# Nanobody substitutions against the anti-sigma B factor RsbW

The target is the anti-sigma B factor RsbW from an unclassified member of the Actinomycetota.

Target sequence: MDDYVKIDIPAKAEFVSLGRLALSGLLRSRGGYSEDALDDLKLALTEACSNSVRHAYDHDEGQVHLEFTVHSDRVTLLIRDEGGGFHEEDDDCPECRGFDGLHLAEGGMGMSIIRAVVDGFDLQKPNGGGTVLILTKHRDL

Starting nanobody (numbered sequentially, like the target): QVQLVESGGGLVQAEGSLRLSCLVSGDISGILFIGWYRQAPGKQREFVARILSNGKIDYADSVRGRFTISKDNSKKTLYLQMGSLQPEDTAVYYCRLLKKTSYWGQGTQVTVSS

Structure prediction before any mutation:
């Protein structure tokens, strides 16, 4: 039996925390996810929402649409906006600077972080515009 | 390929301070974040602090304002300065480095006496 939550938030940085709280509440009430997995998912959600806030609406007001589906063996996060679309060049950084020692070059790292902490990653660009990002994480408990 | 060695743990009195170090060796290209986690006896491991590759720093709410994460790139070392320590901070502290997968250190014990 799948649990499902849909929430629309304003495309503003201060509302991203609402999405994190909803995800936390859902997964903790259902169980099946370690605190490490939940922290990784919250990080992925934050990076995905921040990308939509910064790039999708070109300073216009809009919404970010979140859908969380808890399946028997995994959770799926869907993050959708209707703005001008995701700009892949904003995440593409052929000249990214490396830090001496401990760091990757800056720029374009939000999507790489998301990919590294989730099990499934699917980015879609519907014909009507906007961006749909679908993330999947398998239960670990 | 990547090795992490934590040090600096020990016994400290409540309200005291301690500085942890995490020495990083091996292939450090492609690091997405590096940070600290901790595991108290009988509890799940929990996030403490991390530095993302873009320089952003995250703290768990329970340590914000008391702990400071920092790094020294030339020494390939991550630090955790812990202040205003309380008995509930007693745990094994682990360093985590994320590339394509996570690397974990063996941990260092911190014990805060009342």
């Amino acid at each position: 039996m799948d649990d499902y939550v849909k929430i629309d938030i304003p495309a503003k940085a201060e509302f991203v925390s609402l999405g994190r709280l909803a995800l936390s509440g859902l997964l903790r009430s259902r169980g099946g996810y370690s605190e490490d997995a939940l922290d990784d998912l919250k990080l992925a959600l934050t990076e995905a929402c921040s990308n939509s806030v910064r790039h999708a609406y070109d300073h216009d007001e809009g919404q970010v649409h979140l859908e969380f589906t808890v399946h028997s063996d995994r959770v799926t996060l869907l993050i959708r906006d209707e703005g001008g679309g995701f700009h892949e060049e904003d995440d593409d950084c052929p000249e990214c600077r490396g830090f001496d020692g401990l760091h990757l070059a800056e720029g374009g790292m939000g999507m790489s972080i998301i990919r590294a902490v989730v099990d499934g990653f699917d980015l879609q660009k519907p014909n009507g515009g906007g961006t749909v990002l679908i993330l999947t994480k398998h239960r670990d408990l | 390929q990547v090795q992490l060695v934590e040090s600096g743990g020990g016994l400290v009195q409540a309200e005291g301070s301690l500085r942890l170090s995490c020495l990083v060796s091996g292939d450090i290209s492609g690091i997405l974040f590096i940070g600290w986690y901790r595991q108290a006896p009988g509890k799940q491991r929990e996030f403490v602090a991390r530095i993302l590759s873009n320089g952003k720093i995250d703290y768990a709410d329970s340590v914000r304002g008391r702990f400071t994460i920092s790094k020294d790139n030339s020494k390939k070392t991550l630090y955790l300065q812990m202040g205003s320590l309380q008995p509930e901070d007693t745990a094994v502290y682990y360093c985590r480095l994320l590339k394509k997968t996570s690397y974990w250190g063996q941990g260092t014990q911190v014990t805060v006496s009342s």

All structures and binding effects described here are computed predictions, not measurements.

## The CDR1 and CDR2 edges of the site

The first mutant carries D58Y in CDR2, and its predicted affinity is about the same as that of the starting nanobody, which remains the working design. Asp58 only grazes the target's Leu43, whereas the longer tyrosine packs against target Thr46 and hydrogen-bonds to Glu47. The pose shifts, bringing binder Ile34 and Lys71 onto target Phe99 and taking binder Ile28 off target Gly101. The new contacts bring no net benefit.

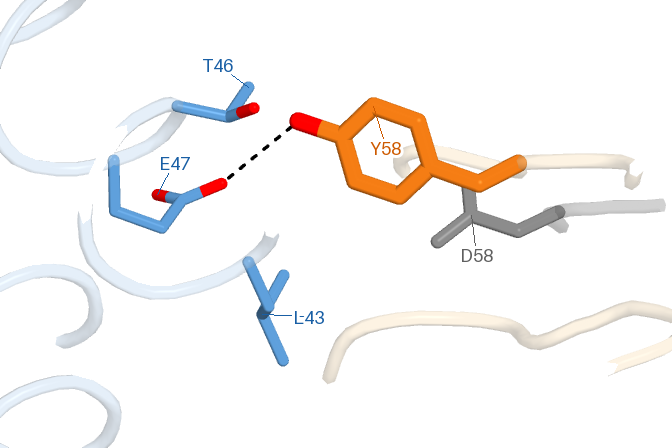
D58Y near target Leu43, Thr46 and Glu47, with the old side chain in gray, the new one in orange and target residues in blue. Only one of the repeated predictions is pictured each time, with dashes for its possible hydrogen bonds; the text counts only contacts that most of the models share.

G30F, in CDR1, leaves predicted affinity essentially unchanged. Gly30 has no lasting contact with the target, while the phenylalanine rests against Arg97 in a target loop. Framework residues Gln44 and Arg45 also gain packing on target Ser34 and Asp36, respectively. A ring lying against a charged loop residue may bury too little nonpolar surface to matter.

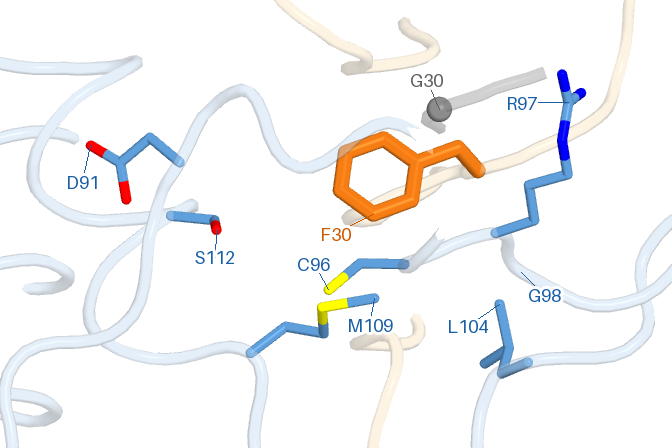
G30F with surrounding target residues, including Cys96, Arg97, Gly98 and Leu104.

With K56N in CDR2, predicted affinity again holds level. Lys56 merely brushes target Thr46 and Glu47, and the shorter, neutral asparagine has no stable contact at all. Elsewhere, binder Gln44 picks up target Ser34. The lysine seems to contribute little, despite having an acidic residue nearby.

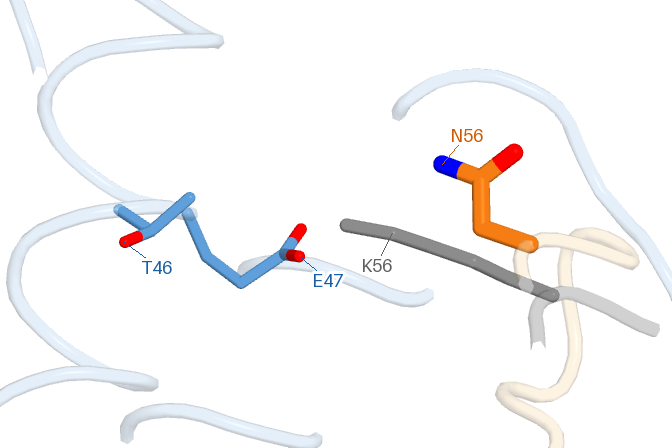
K56N beside target Thr46 and Glu47.

The CDR2 substitution S53L makes no appreciable difference to predicted affinity. Ser53 already lies against the target's Met109, and leucine keeps the same partner. The pose moves so that binder Asn54 also meets Met109, while binder Ile28 leaves target Gly101. Leucine is a natural chemical match for methionine, but the added bulk apparently finds little more to bury from this position.

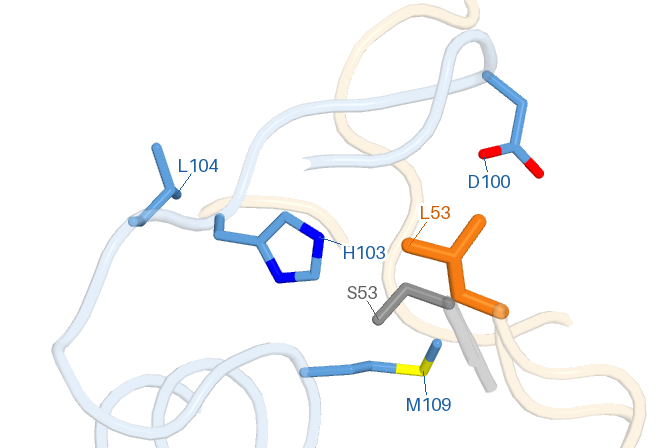
S53L with target Asp100, His103, Leu104 and Met109.

## The helix bearing Asp39 and Asp40, and the flanking CDR contacts

The next mutant combines R50S and L52I in CDR2, and its predicted affinity is comparable to the working design's. Arg50 forms a salt bridge with target Asp39 and packs on Leu43, and serine does neither. Leu52 only skims target Leu43 and Glu47, whereas isoleucine packs against Ile113.

The framework contacts rearrange as the pose shifts. Binder Arg45 now forms a salt bridge with target Asp39, and binder Tyr37 replaces Phe47 in packing against it. Binder Gln44 trades its hydrogen bond to the backbone of target Glu35 for contact with target Arg28. The substitute salt bridge and the new hydrophobic contact may offset the loss of Arg50, though the two substitutions cannot be judged separately.

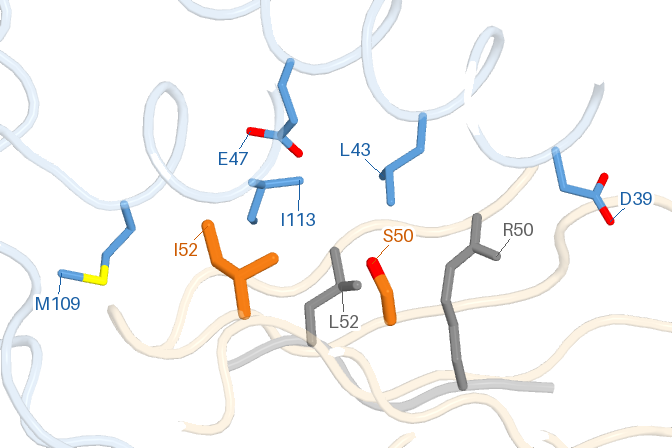
R50S and L52I among target Asp39, Leu43, Glu47, Met109 and Ile113.

R96T and K99R, made together in CDR3, give a much lower predicted affinity. In the working design, Arg96 forms a salt bridge with target Asp40, and Lys99 only lightly touches target Ala116. The mutant cannot be placed on the target with confidence, so its contacts are unknown. Threonine is short and uncharged, while lysine to arginine preserves the charge. Loss of the salt bridge is therefore the likelier cause, although neither substitution is tested alone.

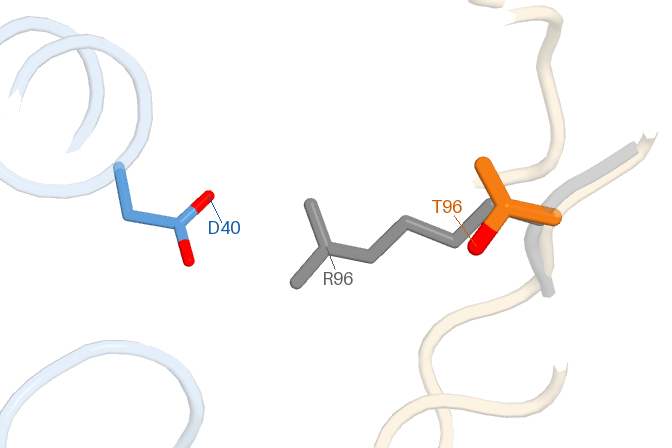
R96T beside target Asp40, with the mutant superimposed on the working design's pose.

Predicted affinity stays about where it was with I31L in CDR1. Ile31 makes only glancing contact with target Leu102 and Leu104, and leucine has no persistent partner. In the shifted pose, binder Arg45 gains packing on target Asp36 and binder Ile28 loses target Gly101. With so little contact to begin with, the branching of this side chain appears to matter little.

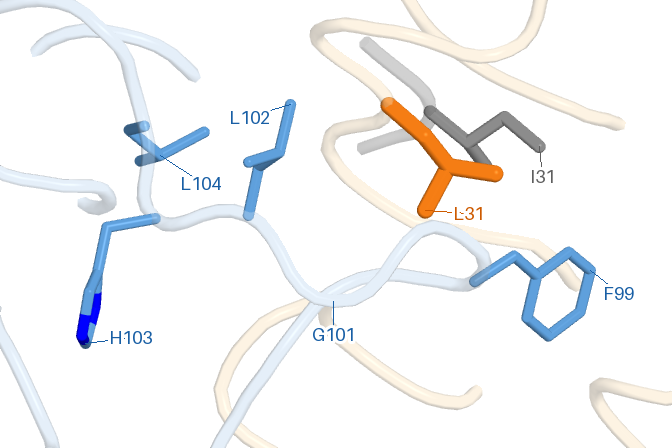
I31L next to the target stretch from Phe99 to Leu104.

K56S, back in CDR2, is also neutral for predicted affinity. Like asparagine, serine gives up the lysine's faint contact with target Thr46 and Glu47. The pose adjusts, with binder Ile34 reaching target Phe99 and binder Ile28 leaving target Gly101. This supports the view that Lys56 does little work.

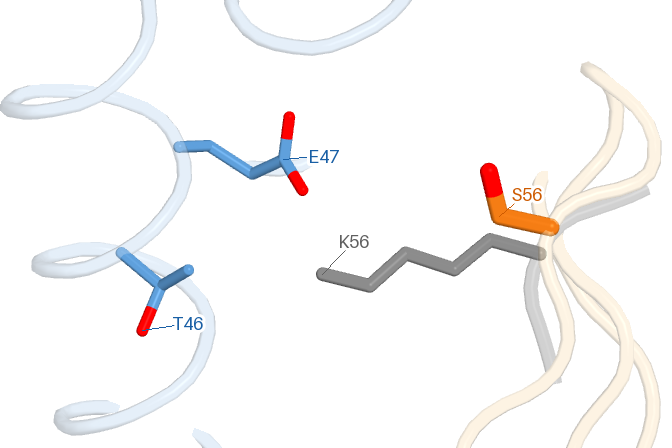
K56S beside target Thr46 and Glu47.

For R50Q on its own, predicted affinity is far lower. The substitution removes the arginine that pairs with target Asp39 and lies against Leu43, and no reliable pose emerges for the mutant. Glutamine can donate hydrogen bonds but lacks arginine's charge and reach. Yet serine is tolerated here alongside L52I, so Arg50 is not indispensable. A reading that fits both mutants is that its loss needs compensation, which the rearranged R50S/L52I interface may supply.

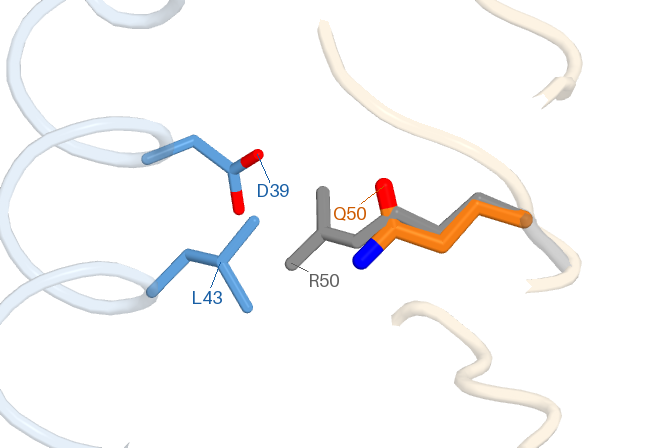
R50Q near target Asp39 and Leu43, overlaid on the working design's pose.

Pairing I51V in CDR2 with R96G in CDR3 yields a sharply lower predicted affinity. Ile51 has no regular contact with the target, while glycine at position 96 removes the whole side chain that pairs with target Asp40. Again the complex has no trustworthy pose. Both mutants lacking Arg96 behave alike despite different accompanying substitutions, which points to this salt bridge as an anchor.

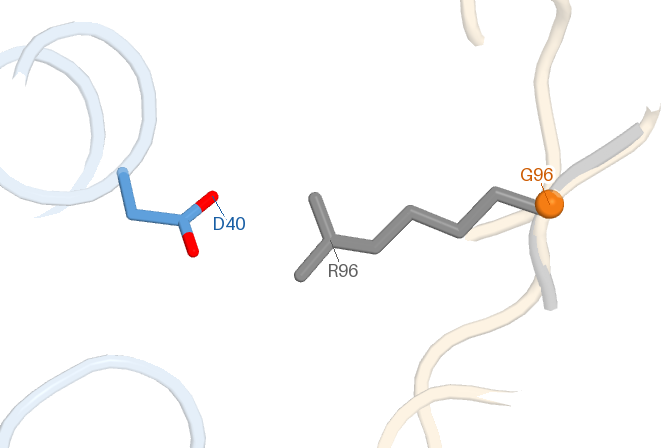
R96G beside target Asp40, with the mutant placed in the working design's pose.

## The target stretch around Phe99 and His103

N54D, in CDR2, has no clear effect on predicted affinity. Neither asparagine nor aspartate holds a contact with the target, so the added negative charge has no direct partner. The pose shifts, with binder Ile34 and Lys71 gaining target Phe99, binder Gln44 gaining target Ser34, and binder Ile28 losing target Gly101. Similar exchanges accompany other neutral substitutions and seem to count for little.

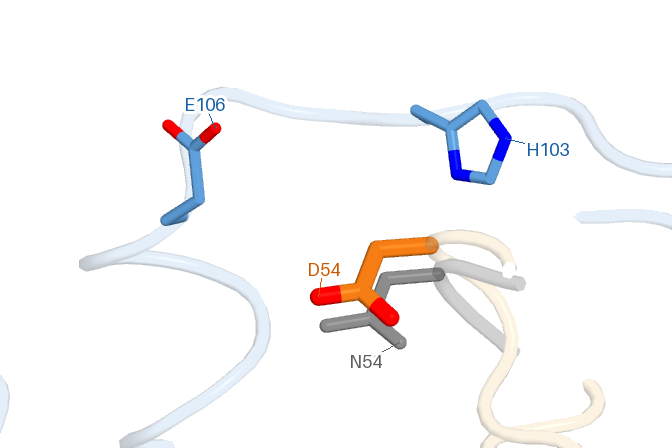
N54D near target His103 and Glu106.

At the neighboring position, G55K gives a predicted affinity similar to the working design's. Gly55 makes no consistent contact, and the lysine just reaches target Leu104. Binder Ile34 and Lys71 again settle on target Phe99. The new positive charge forms no salt bridge, which may be why it adds nothing even on this acidic target.

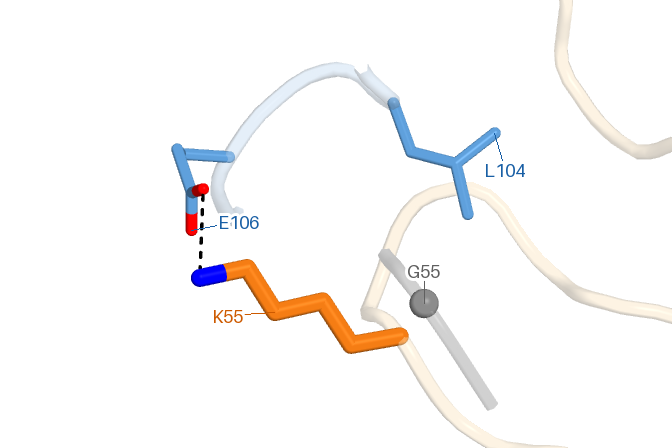
G55K near target Leu104 and Glu106.

A mutant with G30D in CDR1 and I51V in CDR2 shows no real change in predicted affinity. Neither original residue engages the target steadily. Asp30 now makes a backbone-to-backbone hydrogen bond with target His103, and Val51 packs on target Phe99, but the working design stays as it is. That I51V is tolerated here strengthens the case that R96G causes the drop in the I51V/R96G mutant.

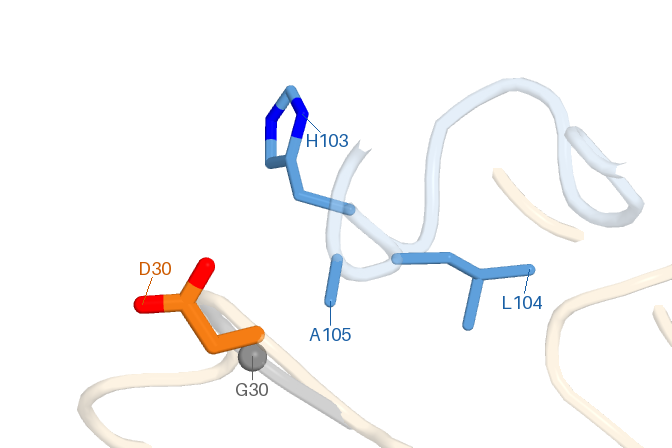
G30D alongside target His103, Leu104 and Ala105.

## Glu47 and the hydrophobic surface beside it

K56R in CDR2 gives a higher predicted affinity, and this mutant becomes the working design. Where lysine only brushes target Thr46 and Glu47, arginine forms a salt bridge with Glu47. Its guanidinium group reaches slightly farther and can meet a carboxylate with several hydrogen-bond donors, which plausibly secures a pairing that lysine, asparagine and serine all miss.

The pose also shifts, with binder Ile34 and Lys71 gaining target Phe99 and binder Ile28 losing target Gly101. Those same changes appear in neutral mutants, so the salt bridge is the more likely source of the gain.

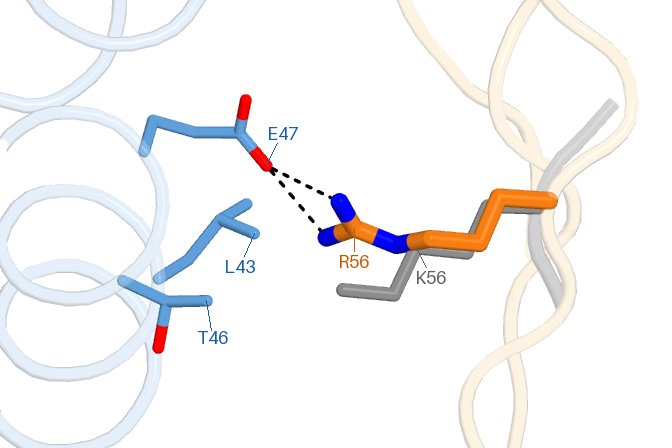
K56R with target Leu43, Thr46 and Glu47.

Adding G55M and D58L to the K56R design makes predicted affinity lower, and neither is kept. Met55, like the glycine, finds no stable partner, and Leu58 grazes target Leu43 much as the aspartate does. The pose moves, but the contacts do not explain the decline. Both substitutions add hydrophobic side chains near binder Arg56 with little target surface to cover them, which could be unfavorable. Their separate effects are unknown.

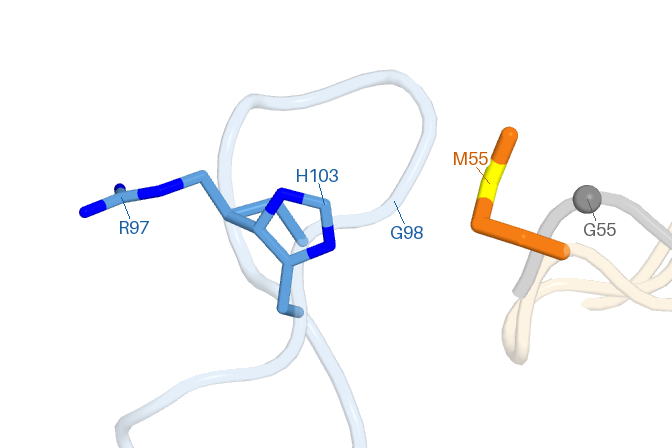
G55M near target Arg97, Gly98 and His103.

With F33L in CDR1 and L52F in CDR2, predicted affinity is higher than for K56R alone, and both are carried forward. Phe33 packs on target Leu43, while the smaller leucine only lightly touches Leu43 and Ile113. Leu52, which in the K56R design packs on target Ile113, gives way to a phenylalanine spanning Leu43, Met109 and Ile113. Binder Leu98 also gains contact with target Val117.

In effect, the aromatic ring moves to a position from which it covers more of the hydrophobic surface. Shrinking residue 33 may make room for it, but the gain can be credited only to the pair.

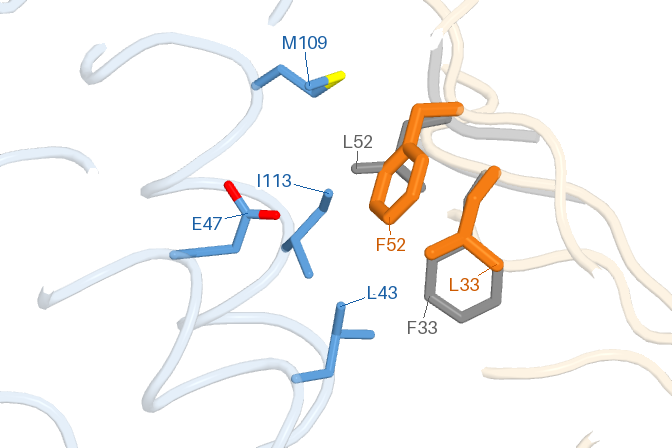
F33L and L52F with target Leu43, Glu47, Met109 and Ile113.

## The resulting interface

The best design overall carries F33L, L52F and K56R. Its predicted affinity is much higher than the starting nanobody's, and its interface is modelled with moderate confidence.

Final nanobody: QVQLVESGGGLVQAEGSLRLSCLVSGDISGILLIGWYRQAPGKQREFVARIFSNGRIDYADSVRGRFTISKDNSKKTLYLQMGSLQPEDTAVYYCRLLKKTSYWGQGTQVTVSS

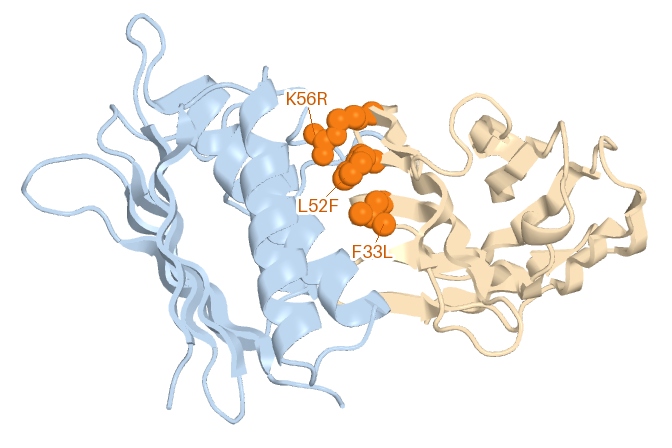
The whole final complex, with the target in pale blue, the binder in pale orange and the side chains that differ from the start as orange spheres.

The predictions favor a binder that meets the target's helical acidic residues with arginines. Binder Arg45 pairs with Asp36, Arg50 with Asp39, Arg96 with Asp40 and Arg56 with Glu47. Position 56 does best with arginine, and lysine does not stand in for it. In the framework, Tyr37 and Phe47 also engage target Asp39, and Gln44 hydrogen-bonds to the backbone of target Glu35.

Beside these charges, the predictions favor nonpolar cover for the target's Leu43, Met109 and Ile113, best supplied here by binder Phe52 together with the smaller Leu33. Binder Leu32 continues this surface onto target Ser112 and Ile113, and binder Leu98 onto Ala116 and Val117. Binder Ile31, Ile34 and Lys71 lie against target Phe99, but extra contacts with that loop bring no predicted gain by themselves.

The predictions argue against removing binder Arg96, against replacing Arg50 without other support for target Asp39, and against the hydrophobic pair Met55 and Leu58. The substitutions tried at binder positions 30, 31, 53 and 54 change little, so the modelled priorities are well-placed arginines and close packing on the target's hydrophobic helix surface.